The starting design is an antibody Fv modelled against a porin from Vibrionaceae, possibly a single domain of it. Its heavy chain sits mainly over a helical stretch of the target, while its light chain reaches along a neighbouring strand. All structures and binding outcomes here are computed, not measured.

Target sequence: MRIEFNIFKSNTQWGVTTHQMNSDILLRNVLTKGKVSDLNLQFSYDEHTSKGTIANSSNQIIGDFLVSF

Starting design: VH: QVQLVQSGAEVKKPGASVKVSCKGSGYGSTDVFIHWVRQAPGQRLEWIGEILPAKSLTYYNQKFKGRVTLTVDISASTAYMELSSLRSEDTAVYYCARSDSSDISLFVFDVWGQGTLVTVSS VL: DVVMTQSPLSLPVTPGEPASISCRSSQSLRNGGIKEELNWYLQKPGQSPQLLIYGVSNRASGVPDRFSGSGSGTDFTLKISRVEAEDVGVYYCMQDSGDPITFGQGTKVEIK

Computed backbone of the complex, before any changes:
């Protein structure tokens, strides 16, 4: 599967090809490539749309991601 | 002038565990990651996983998940890799390597430890 | 996993002559708007790997300008404009666009 990330403030986009989707790979990608200073990130995922959101510790949506199979 | 210093060579029997240490600096920084990489004789380099020492956040290559544990002791400035249920094919040189995510070119392994030979034999 | 394939696997060279090493990925390393995460390392005999080139074409600190990297997508090249005796060792490419991080087989450069 492929996961494509978008961080709104920095207008940063990237993708990763992976065998799994879980909070570990999402967190790794955003902390290393997303230039995000808040380490307490929350991820939500909608299996129906294959879309997810990235929120900071203040519950602000800072980005999104899309999973494709 | 940053250095990574690893523990000495180990000889283990199949089924045992090994714990390799990696003493470094900057482990309090949220920009510093420690990666573990191994090289079996005649084989390519193989990435095992990474740890963000400042938060003890780990990420593993799925090939090793369930057998490898990455930990850190911040007060000792030391990261550890423990590999369990050893098999003869785990015989390799194990390296720790540092990356600094403050640069946009992420996971640049700019500092490597000297390597630790782990030999698994009956 | 992303498979990284290096060519040649063995490269005997005469000092003063150019050398070229190819690295090909099984899938594109393009990452939307981010640079391709393709790095080169040199492992000299009896030593740990050391960084040469990062982000396709950027020389690491202290690396001589005779080393250069280029490429995009699936095809990448490391060039040494004039090989010196100290350049012997095994050269590896590495990618972090796909999970897990993977390395090429290595290219052994030696003086003939």
């Amino acid at each position: 599967m492929r996961i494509e990330f978008n961080i709104f403030k920095s207008n940063t986009q990237w993708g990763v090809t992976t065998h799994q989707m879980n909070s570990d790979i999402l967190l790794r990608n955003v902390l290393t490539k997303g230039k995000v200073s808040d380490l307490n990130l929350q991820f939500s995922y909608d299996e129906h749309t294959s879309k997810g959101t990235i929120a900071n510790s203040s519950n602000q949506i800072i980005g999104d991601f899309l999973v494709s199979f | 002038q940053v250095q990574l210093v690893q523990s000495g060579a180990e000889v283990k029997k199949p089924g045992a565990s090994v714990k390799v240490s990696c003493k470094g600096s900057g482990y309090g920084s949220t920009d510093v990651f420690i990666h573990w990489v191994r090289q079996a004789p005649g084989q390519r380099l193989e990435w095992i996983g990474e740890i963000l020492p400042a938060k003890s956040l780990t990420y593993y290559n799925q090939k090793f998940k369930g057998r490898v544990t990455l930990t850190v002791d911040i007060s000792a400035s030391t990261a550890y890799m423990e590999l369990s249920s050893l098999r003869s094919e785990d015989t390799a040189v194990y390296y720790c390597a540092r990356s600094d995510s403050s640069d946009i070119s992420l996971f640049v392994f700019d500092v490597w430890g000297q390597g630790t030979l782990v030999t698994v034999s009956s | 996993d992303v498979v990284m394939t290096q060519s040649p696997l063995s490269l005997p060279v005469t000092p003063g002559e150019p050398a070229s090493i190819s690295c090909r990925s099984s899938q594109s390393l393009r990452n939307g708007g981010i640079k391709e995460e393709l790095n080169w390392y040199l492992q000299k005999p009896g030593q740990s790997p050391q960084l040469l080139i990062y982000g396709v074409s950027n020389r690491a600190s202290g690396v001589p300008d005779r080393f250069s990297g280029s490429g995009s997508g699936t095809d990448f090249t490391l060039k040494i404009s004039r090989v010196e005796a100290e350049d012997v060792g095994v050269y590896y490419c590495m990618q972090d666009s796909g999970d897990p991080i993977t390395f090429g087989q290595g290219t052994k450069v030696e003086i003939k």

Binder residues carry H: for the heavy chain or L: for the light chain, and target residues have no prefix. Numbering is sequential along each chain.

On the helical stretch, H:Glu50 and L:Asp96 form salt bridges with Arg28, and L:Glu37 forms one with Lys33. H:Phe33, H:Leu57, H:Tyr59 and H:Phe107 pack nearby, and H:Thr30 and H:Lys55 rest against Leu39 in a loop. L:Asn31 and L:Ile34 lie along the strand from Gln13 to Gly15.

## Step 1: L:S97R

What does L:S97R do in CDR-L3?

Predicted binding is reduced, so the starting design stays. L:Ser97 only grazes Gly15, Val16 and Thr17, and with arginine the complex cannot be placed reliably. The site may have too little room for a long, charged side chain.

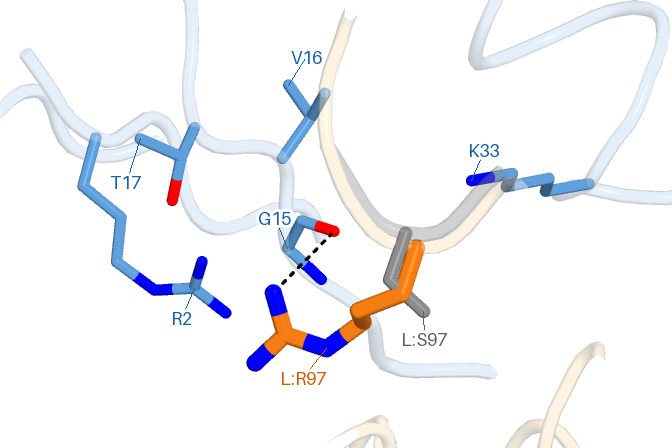
L:S97R near Gly15, Val16 and Thr17, with the old side chain gray, the new one orange and target residues blue. The close-ups each come from a single predicted structure, whose polar contacts are dashed; only those that persist from model to model count as bonds in the text.

## Step 2: L:D99N

What follows when L:D99N removes a charge from the same loop?

The variant is a poorer predicted binder and is dropped. L:Asp99 makes a backbone hydrogen bond with Thr17 and lies against Thr18 and Ile25, while the asparagine variant has no dependable pose. The two side chains are similar in shape, which suggests that the charge matters.

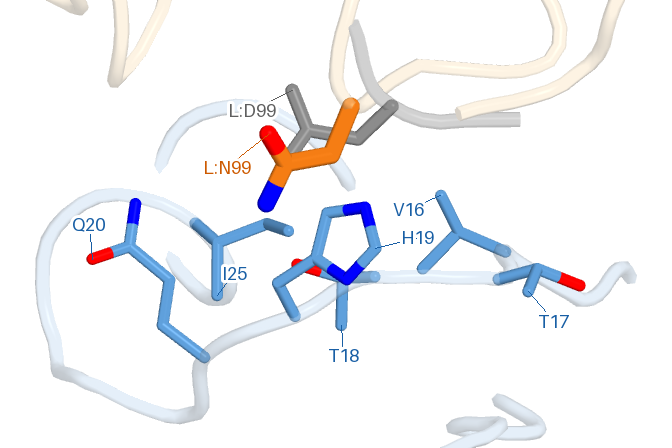
L:D99N laid onto the earlier pose, near Thr17, Thr18 and Ile25.

## Step 3: L:Q27T

How does L:Q27T fare in CDR-L1?

Predicted binding is essentially unchanged, and the mutation is not kept. L:Gln27 brushes Thr17, and threonine makes no lasting contact. Elsewhere H:Tyr59 meets Gln20 and L:Ile34 meets Lys33, with no evident benefit.

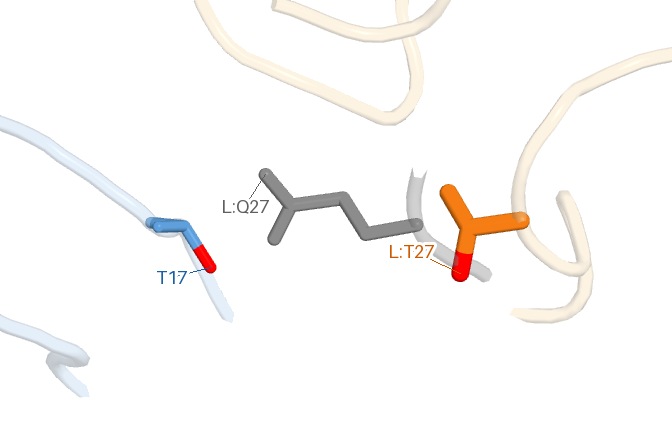
L:Q27T beside Thr17.

## Step 4: L:G33N

What happens when L:G33N adds a side chain to CDR-L1?

The modelled interaction gets stronger, making this the best design so far. Glycine has no steady contact, whereas L:Asn33 hydrogen-bonds to the backbone of Asn11 and Gln13, packs against Thr12 and Gln13, and pairs its own backbone with that of Gln13. A short amide plausibly suits the strand's exposed backbone groups. H:Tyr59 also gains a hydrogen bond to Gln20.

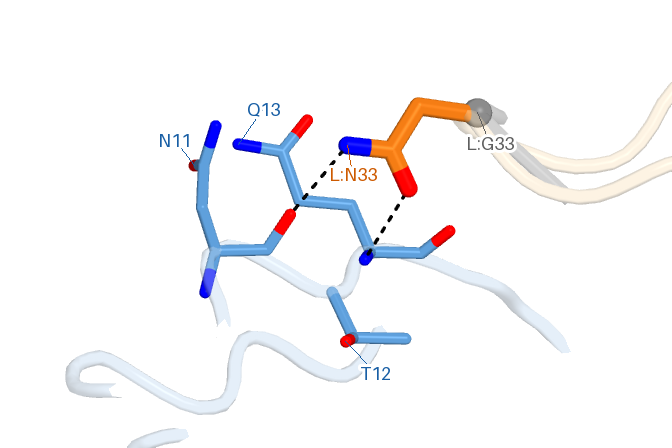
L:G33N with Asn11, Thr12 and Gln13.

## Step 5: L:G32R

And L:G32R, at the glycine next door?

It leaves predicted binding about the same and is set aside. L:Gly32 skims Gln13 and Trp14, while arginine packs against both and forms a salt bridge with Glu4. The cost of ordering and desolvating a flexible side chain may cancel those gains.

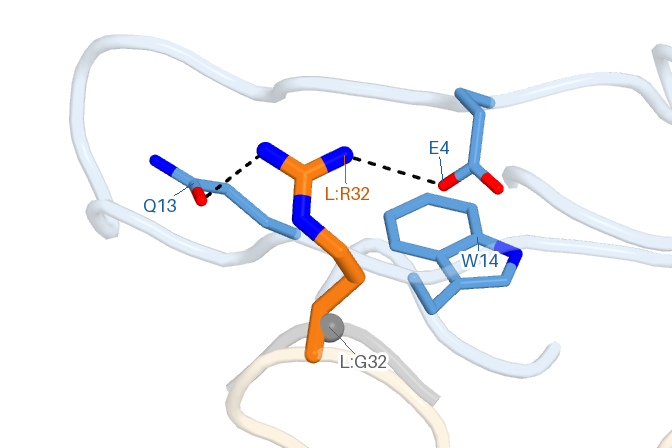
L:G32R with Glu4, Gln13 and Trp14.

## Step 6: H:L57Y and L:G32D

How does H:L57Y in CDR-H2 combine with L:G32D?

The modelled interaction gets weaker, and neither is kept. Tyrosine extends the leucine's contact with Leu27 to Arg28 and Leu31, but L:Asp32 sits near the similarly charged Glu4. L:Arg30 gains a backbone bond to Arg2, while L:Asn33 loses its backbone pairing, L:Asn31 its packing against Gly15 and H:Tyr59 its bond to Gln20. Repulsion is a plausible cause, though neither mutation is tested alone.

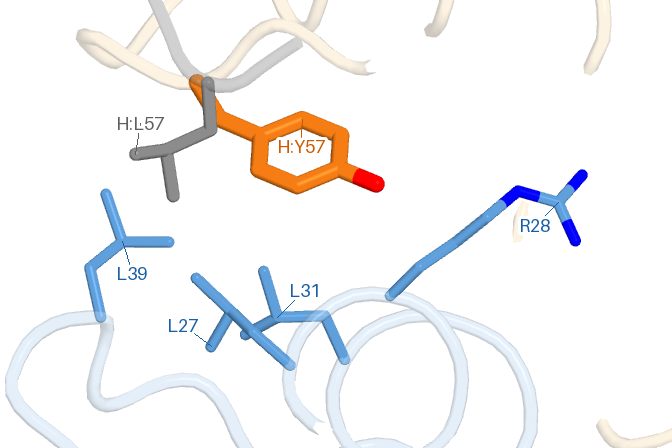
H:L57Y with Leu27, Arg28, Leu31 and Leu39.

## Step 7: H:K55R and L:N31Y

What comes of H:K55R in CDR-H2 with L:N31Y in CDR-L1?

Together they reduce predicted binding and are discarded. Arginine keeps the lysine's contact with Leu39, adding hydrogen bonds to that residue's backbone and to Asn40. Tyrosine rests against Arg2 and Gly15 but lacks L:Asn31's hydrogen bonds to them and its contact with Trp14. The losses along the strand may outweigh the gains at the loop, but the two effects cannot be separated.

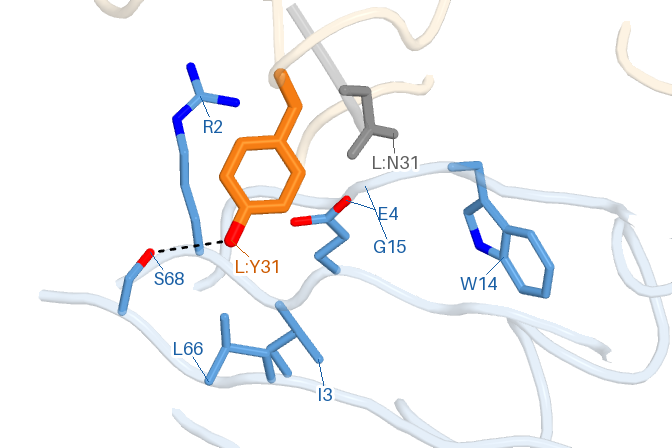
L:N31Y near Arg2, Trp14 and Gly15, with the old binder laid onto the new pose.

## Step 8: H:E50A and L:G32R

What if H:E50A in CDR-H2 accompanies L:G32R?

This is a far poorer predicted binder, with no trustworthy pose, and it is dropped. Alanine cannot replace the salt bridge between H:Glu50 and Arg28. Since L:G32R alone makes little difference in step 5, losing the glutamate is the likely cause.

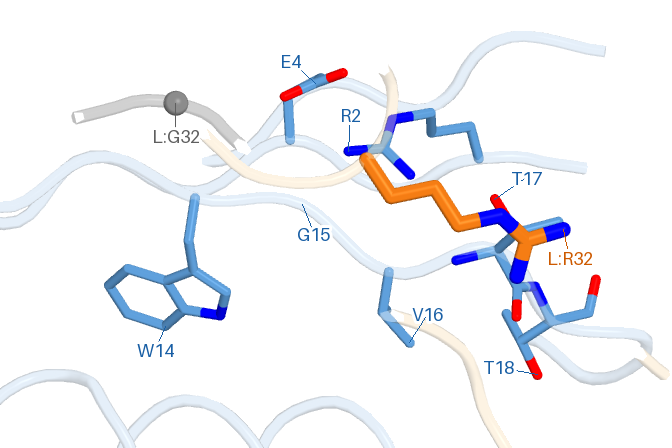
L:G32R laid onto the earlier pose, near Arg2, Glu4 and Trp14.

## Step 9: H:L57S

How does the design respond to H:L57S?

Predicted binding is improved, and this becomes the best design so far. The leucine's packing against Leu27 gives way to a serine hydrogen bond with Asp24. H:Gln62 also meets His19, although H:Tyr59 loses contacts with Gln20 and Asp24, and L:Asn31 its bond to Arg2. A small polar group seems to suit this acidic spot on the helix.

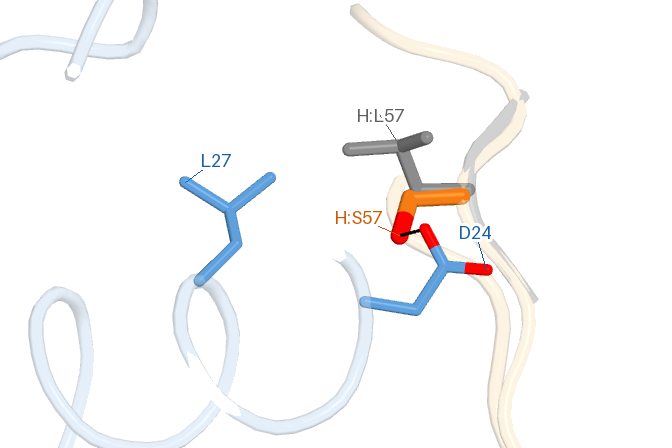
H:L57S near Asp24 and Leu27, with the old binder laid onto the new pose.

## Step 10: L:N33R

What does L:N33R do beside the strand?

It weakens the modelled interaction, so asparagine stays. Arginine retains the backbone pairing and packing with Gln13 and hydrogen-bonds to Asn11. However, the asparagine's side-chain bonds to the target backbone and its contact with Thr12 disappear, suggesting that the shorter amide fits more closely.

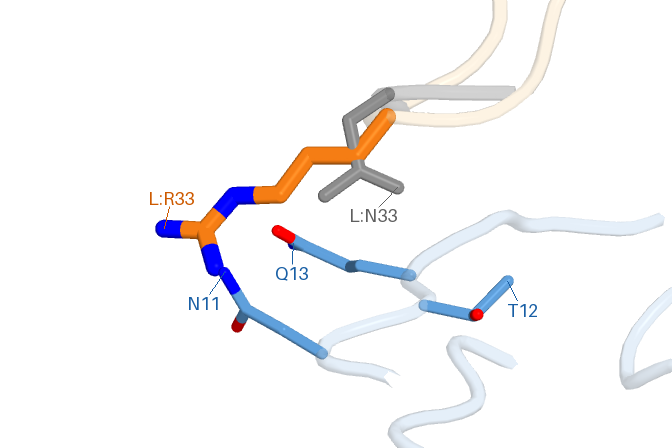
L:N33R with Asn11, Thr12 and Gln13.

## Step 11: H:D31I

What is the effect of H:D31I in CDR-H1?

The result is a better predicted binder and the best design so far. Aspartate has no stable contact, whereas isoleucine nestles against Leu31, Ser37 and Leu39. H:Leu52 also gains contact with Leu27, and H:Ala54 with Leu39. Covering this leucine-rich patch with nonpolar side chains probably explains the gain.

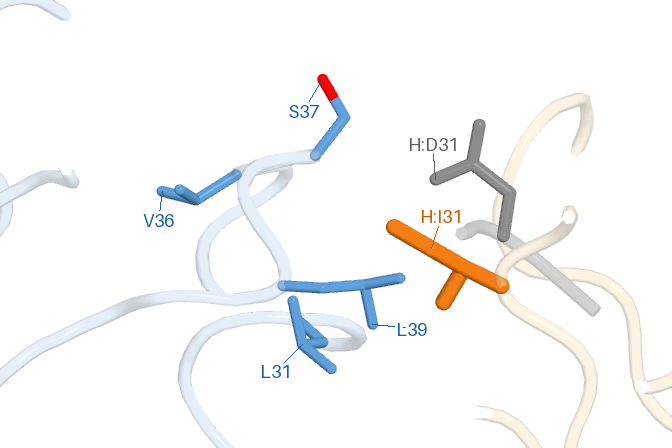
H:D31I with Leu31, Val36, Ser37 and Leu39.

## Step 12: H:S101T

What about H:S101T, which adds a methyl group in CDR-H3?

Predicted binding holds about level, and serine is retained. A glancing contact with Thr32 becomes an equally light one with Leu31. H:Phe33 gains packing against Leu31 while L:Asp96 loses its backbone bond to Lys33, perhaps an even trade.

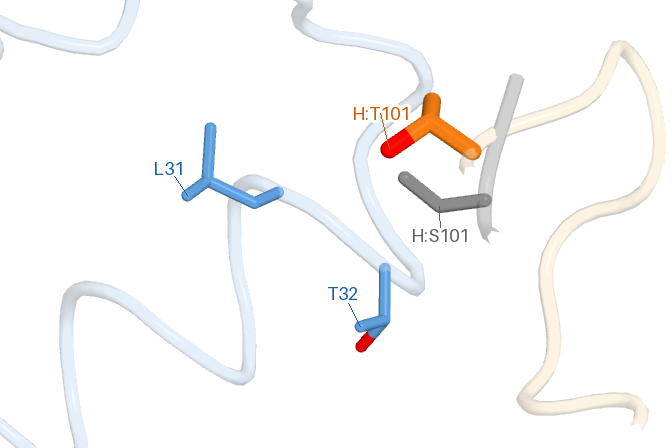
H:S101T with Leu31 and Thr32.

## Step 13: H:F107N and L:D96A

How do H:F107N and L:D96A, one in each CDR3, act together?

They improve predicted binding, and both enter the best design so far. H:Asn107 keeps the phenylalanine's contact with Thr32 but not Arg28. L:Ala96 keeps the backbone bond to Lys33 but gives up salt bridges to Arg28 and Lys33, and hydrogen bonds to Thr18 are lost elsewhere. Meanwhile H:Phe33 and H:Leu106 settle against Leu31, the latter also against Thr32. That packing may compensate, but the contacts do not fully explain the result, and neither mutation can be credited alone.

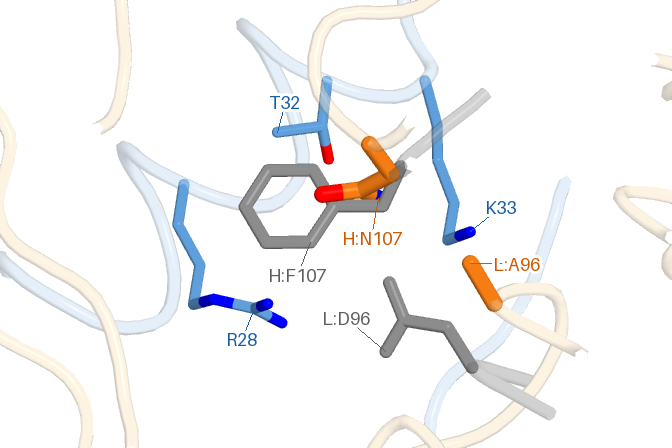
H:F107N and L:D96A with Arg28, Thr32 and Lys33.

## Step 14: H:L52D

What happens when H:L52D adds a charge to CDR-H2?

The modelled interaction gets much weaker, and leucine stays. H:Leu52 lies against Leu27 and Leu39, while the aspartate variant cannot be positioned with confidence. Burying a carboxylate among leucines is probably costly.

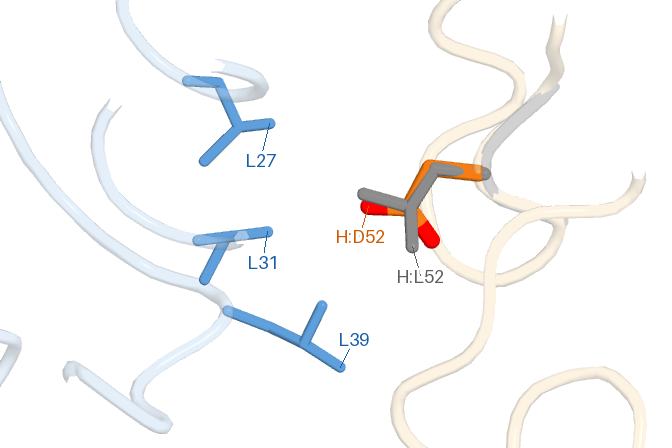
H:L52D laid onto the earlier pose, near Leu27, Leu31 and Leu39.

## Step 15: H:L52S and L:I34L

And H:L52S, paired with L:I34L in CDR-L1?

Predicted binding is greatly reduced, so both are dropped. Serine no longer holds Leu27 or Leu39, and H:Ile31 and H:Ala54 lose packing too. L:Leu34 preserves the isoleucine's contacts with Thr12, Trp14 and Lys33. This points to the loss of H:Leu52, though the pair does not prove it.

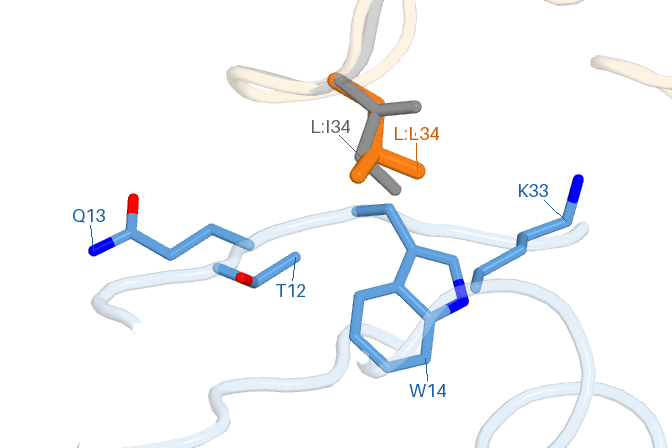
L:I34L with Thr12, Gln13, Trp14 and Lys33.

## Step 16: H:G28T

How does H:G28T fare in CDR-H1?

The variant is about as good a predicted binder and is not carried forward. Neither glycine nor threonine steadily touches the target, and a new contact between H:Leu52 and Leu31 brings no clear advantage.

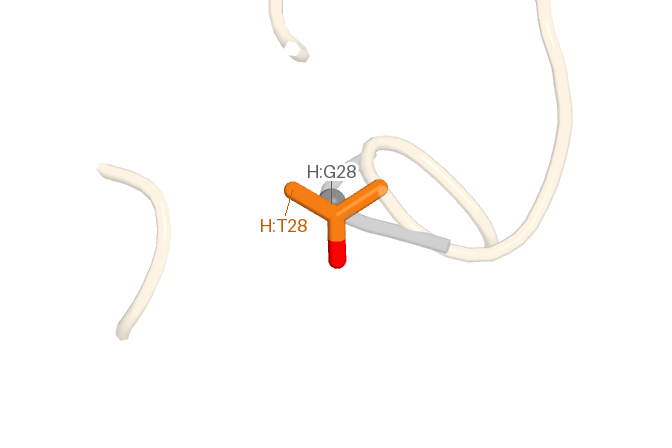
H:G28T, with no target residue close enough to draw.

## Step 17: L:E37T

What does L:E37T do in CDR-L1?

It sharply reduces predicted binding, so glutamate stays. L:Glu37 forms a salt bridge with Lys33, whereas the shorter, neutral threonine makes no lasting contact. H:Asn107 also comes away from Thr32. The charge pair appears to anchor this part of the interface.

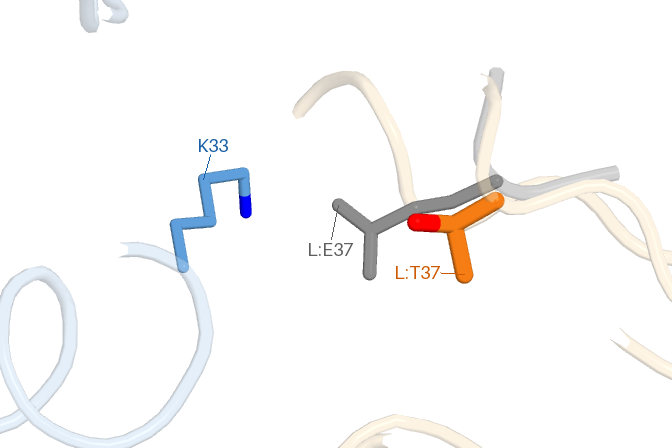
L:E37T beside Lys33.

## What this target wants

The best design overall carries H:D31I, H:L57S, H:F107N, L:G33N and L:D96A. It is a far better predicted binder than the start, with a confidently modelled interface.

Its sequence: VH: QVQLVQSGAEVKKPGASVKVSCKGSGYGSTIVFIHWVRQAPGQRLEWIGEILPAKSSTYYNQKFKGRVTLTVDISASTAYMELSSLRSEDTAVYYCARSDSSDISLNVFDVWGQGTLVTVSS VL: DVVMTQSPLSLPVTPGEPASISCRSSQSLRNGNIKEELNWYLQKPGQSPQLLIYGVSNRASGVPDRFSGSGSGTDFTLKISRVEAEDVGVYYCMQASGDPITFGQGTKVEIK

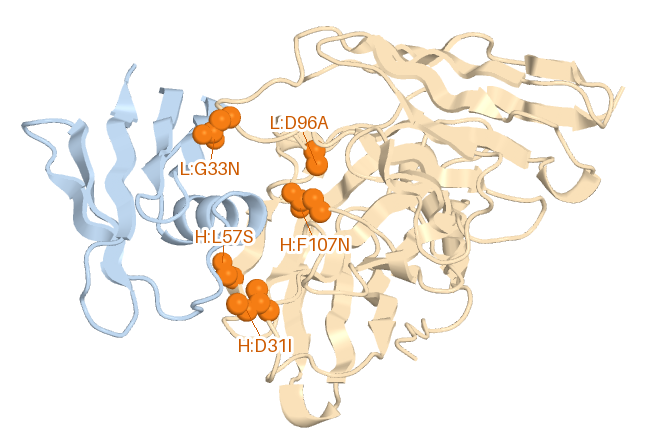
The whole final complex, with the target pale blue, the binder pale orange and side chains that differ from the start as orange spheres.

The predictions favor nonpolar side chains, H:Ile31 and H:Leu52, over the patch formed by Leu27, Leu31 and Leu39, with H:Phe33 and H:Leu106 packing alongside. They favor acids facing the target's basic residues: H:Glu50 and L:Asp99, both paired with Arg28 in the final model, and L:Glu37 with Lys33. Not every salt bridge is needed, since L:Ala96 with H:Asn107 outranks the original pair. Short polar side chains are favored elsewhere, with L:Asn33 and probably L:Asn31 bonding to the strand backbone, and H:Ser57 to Asp24.

The predictions argue against making H:Leu52 polar, removing the acids at H:Glu50, L:Glu37 or L:Asp99, and putting arginine in place of L:Ser97 or L:Asn33. Less certainly, they disfavor an acid near Glu4. Changes at the rim do little for predicted binding in several steps, even when they add contacts.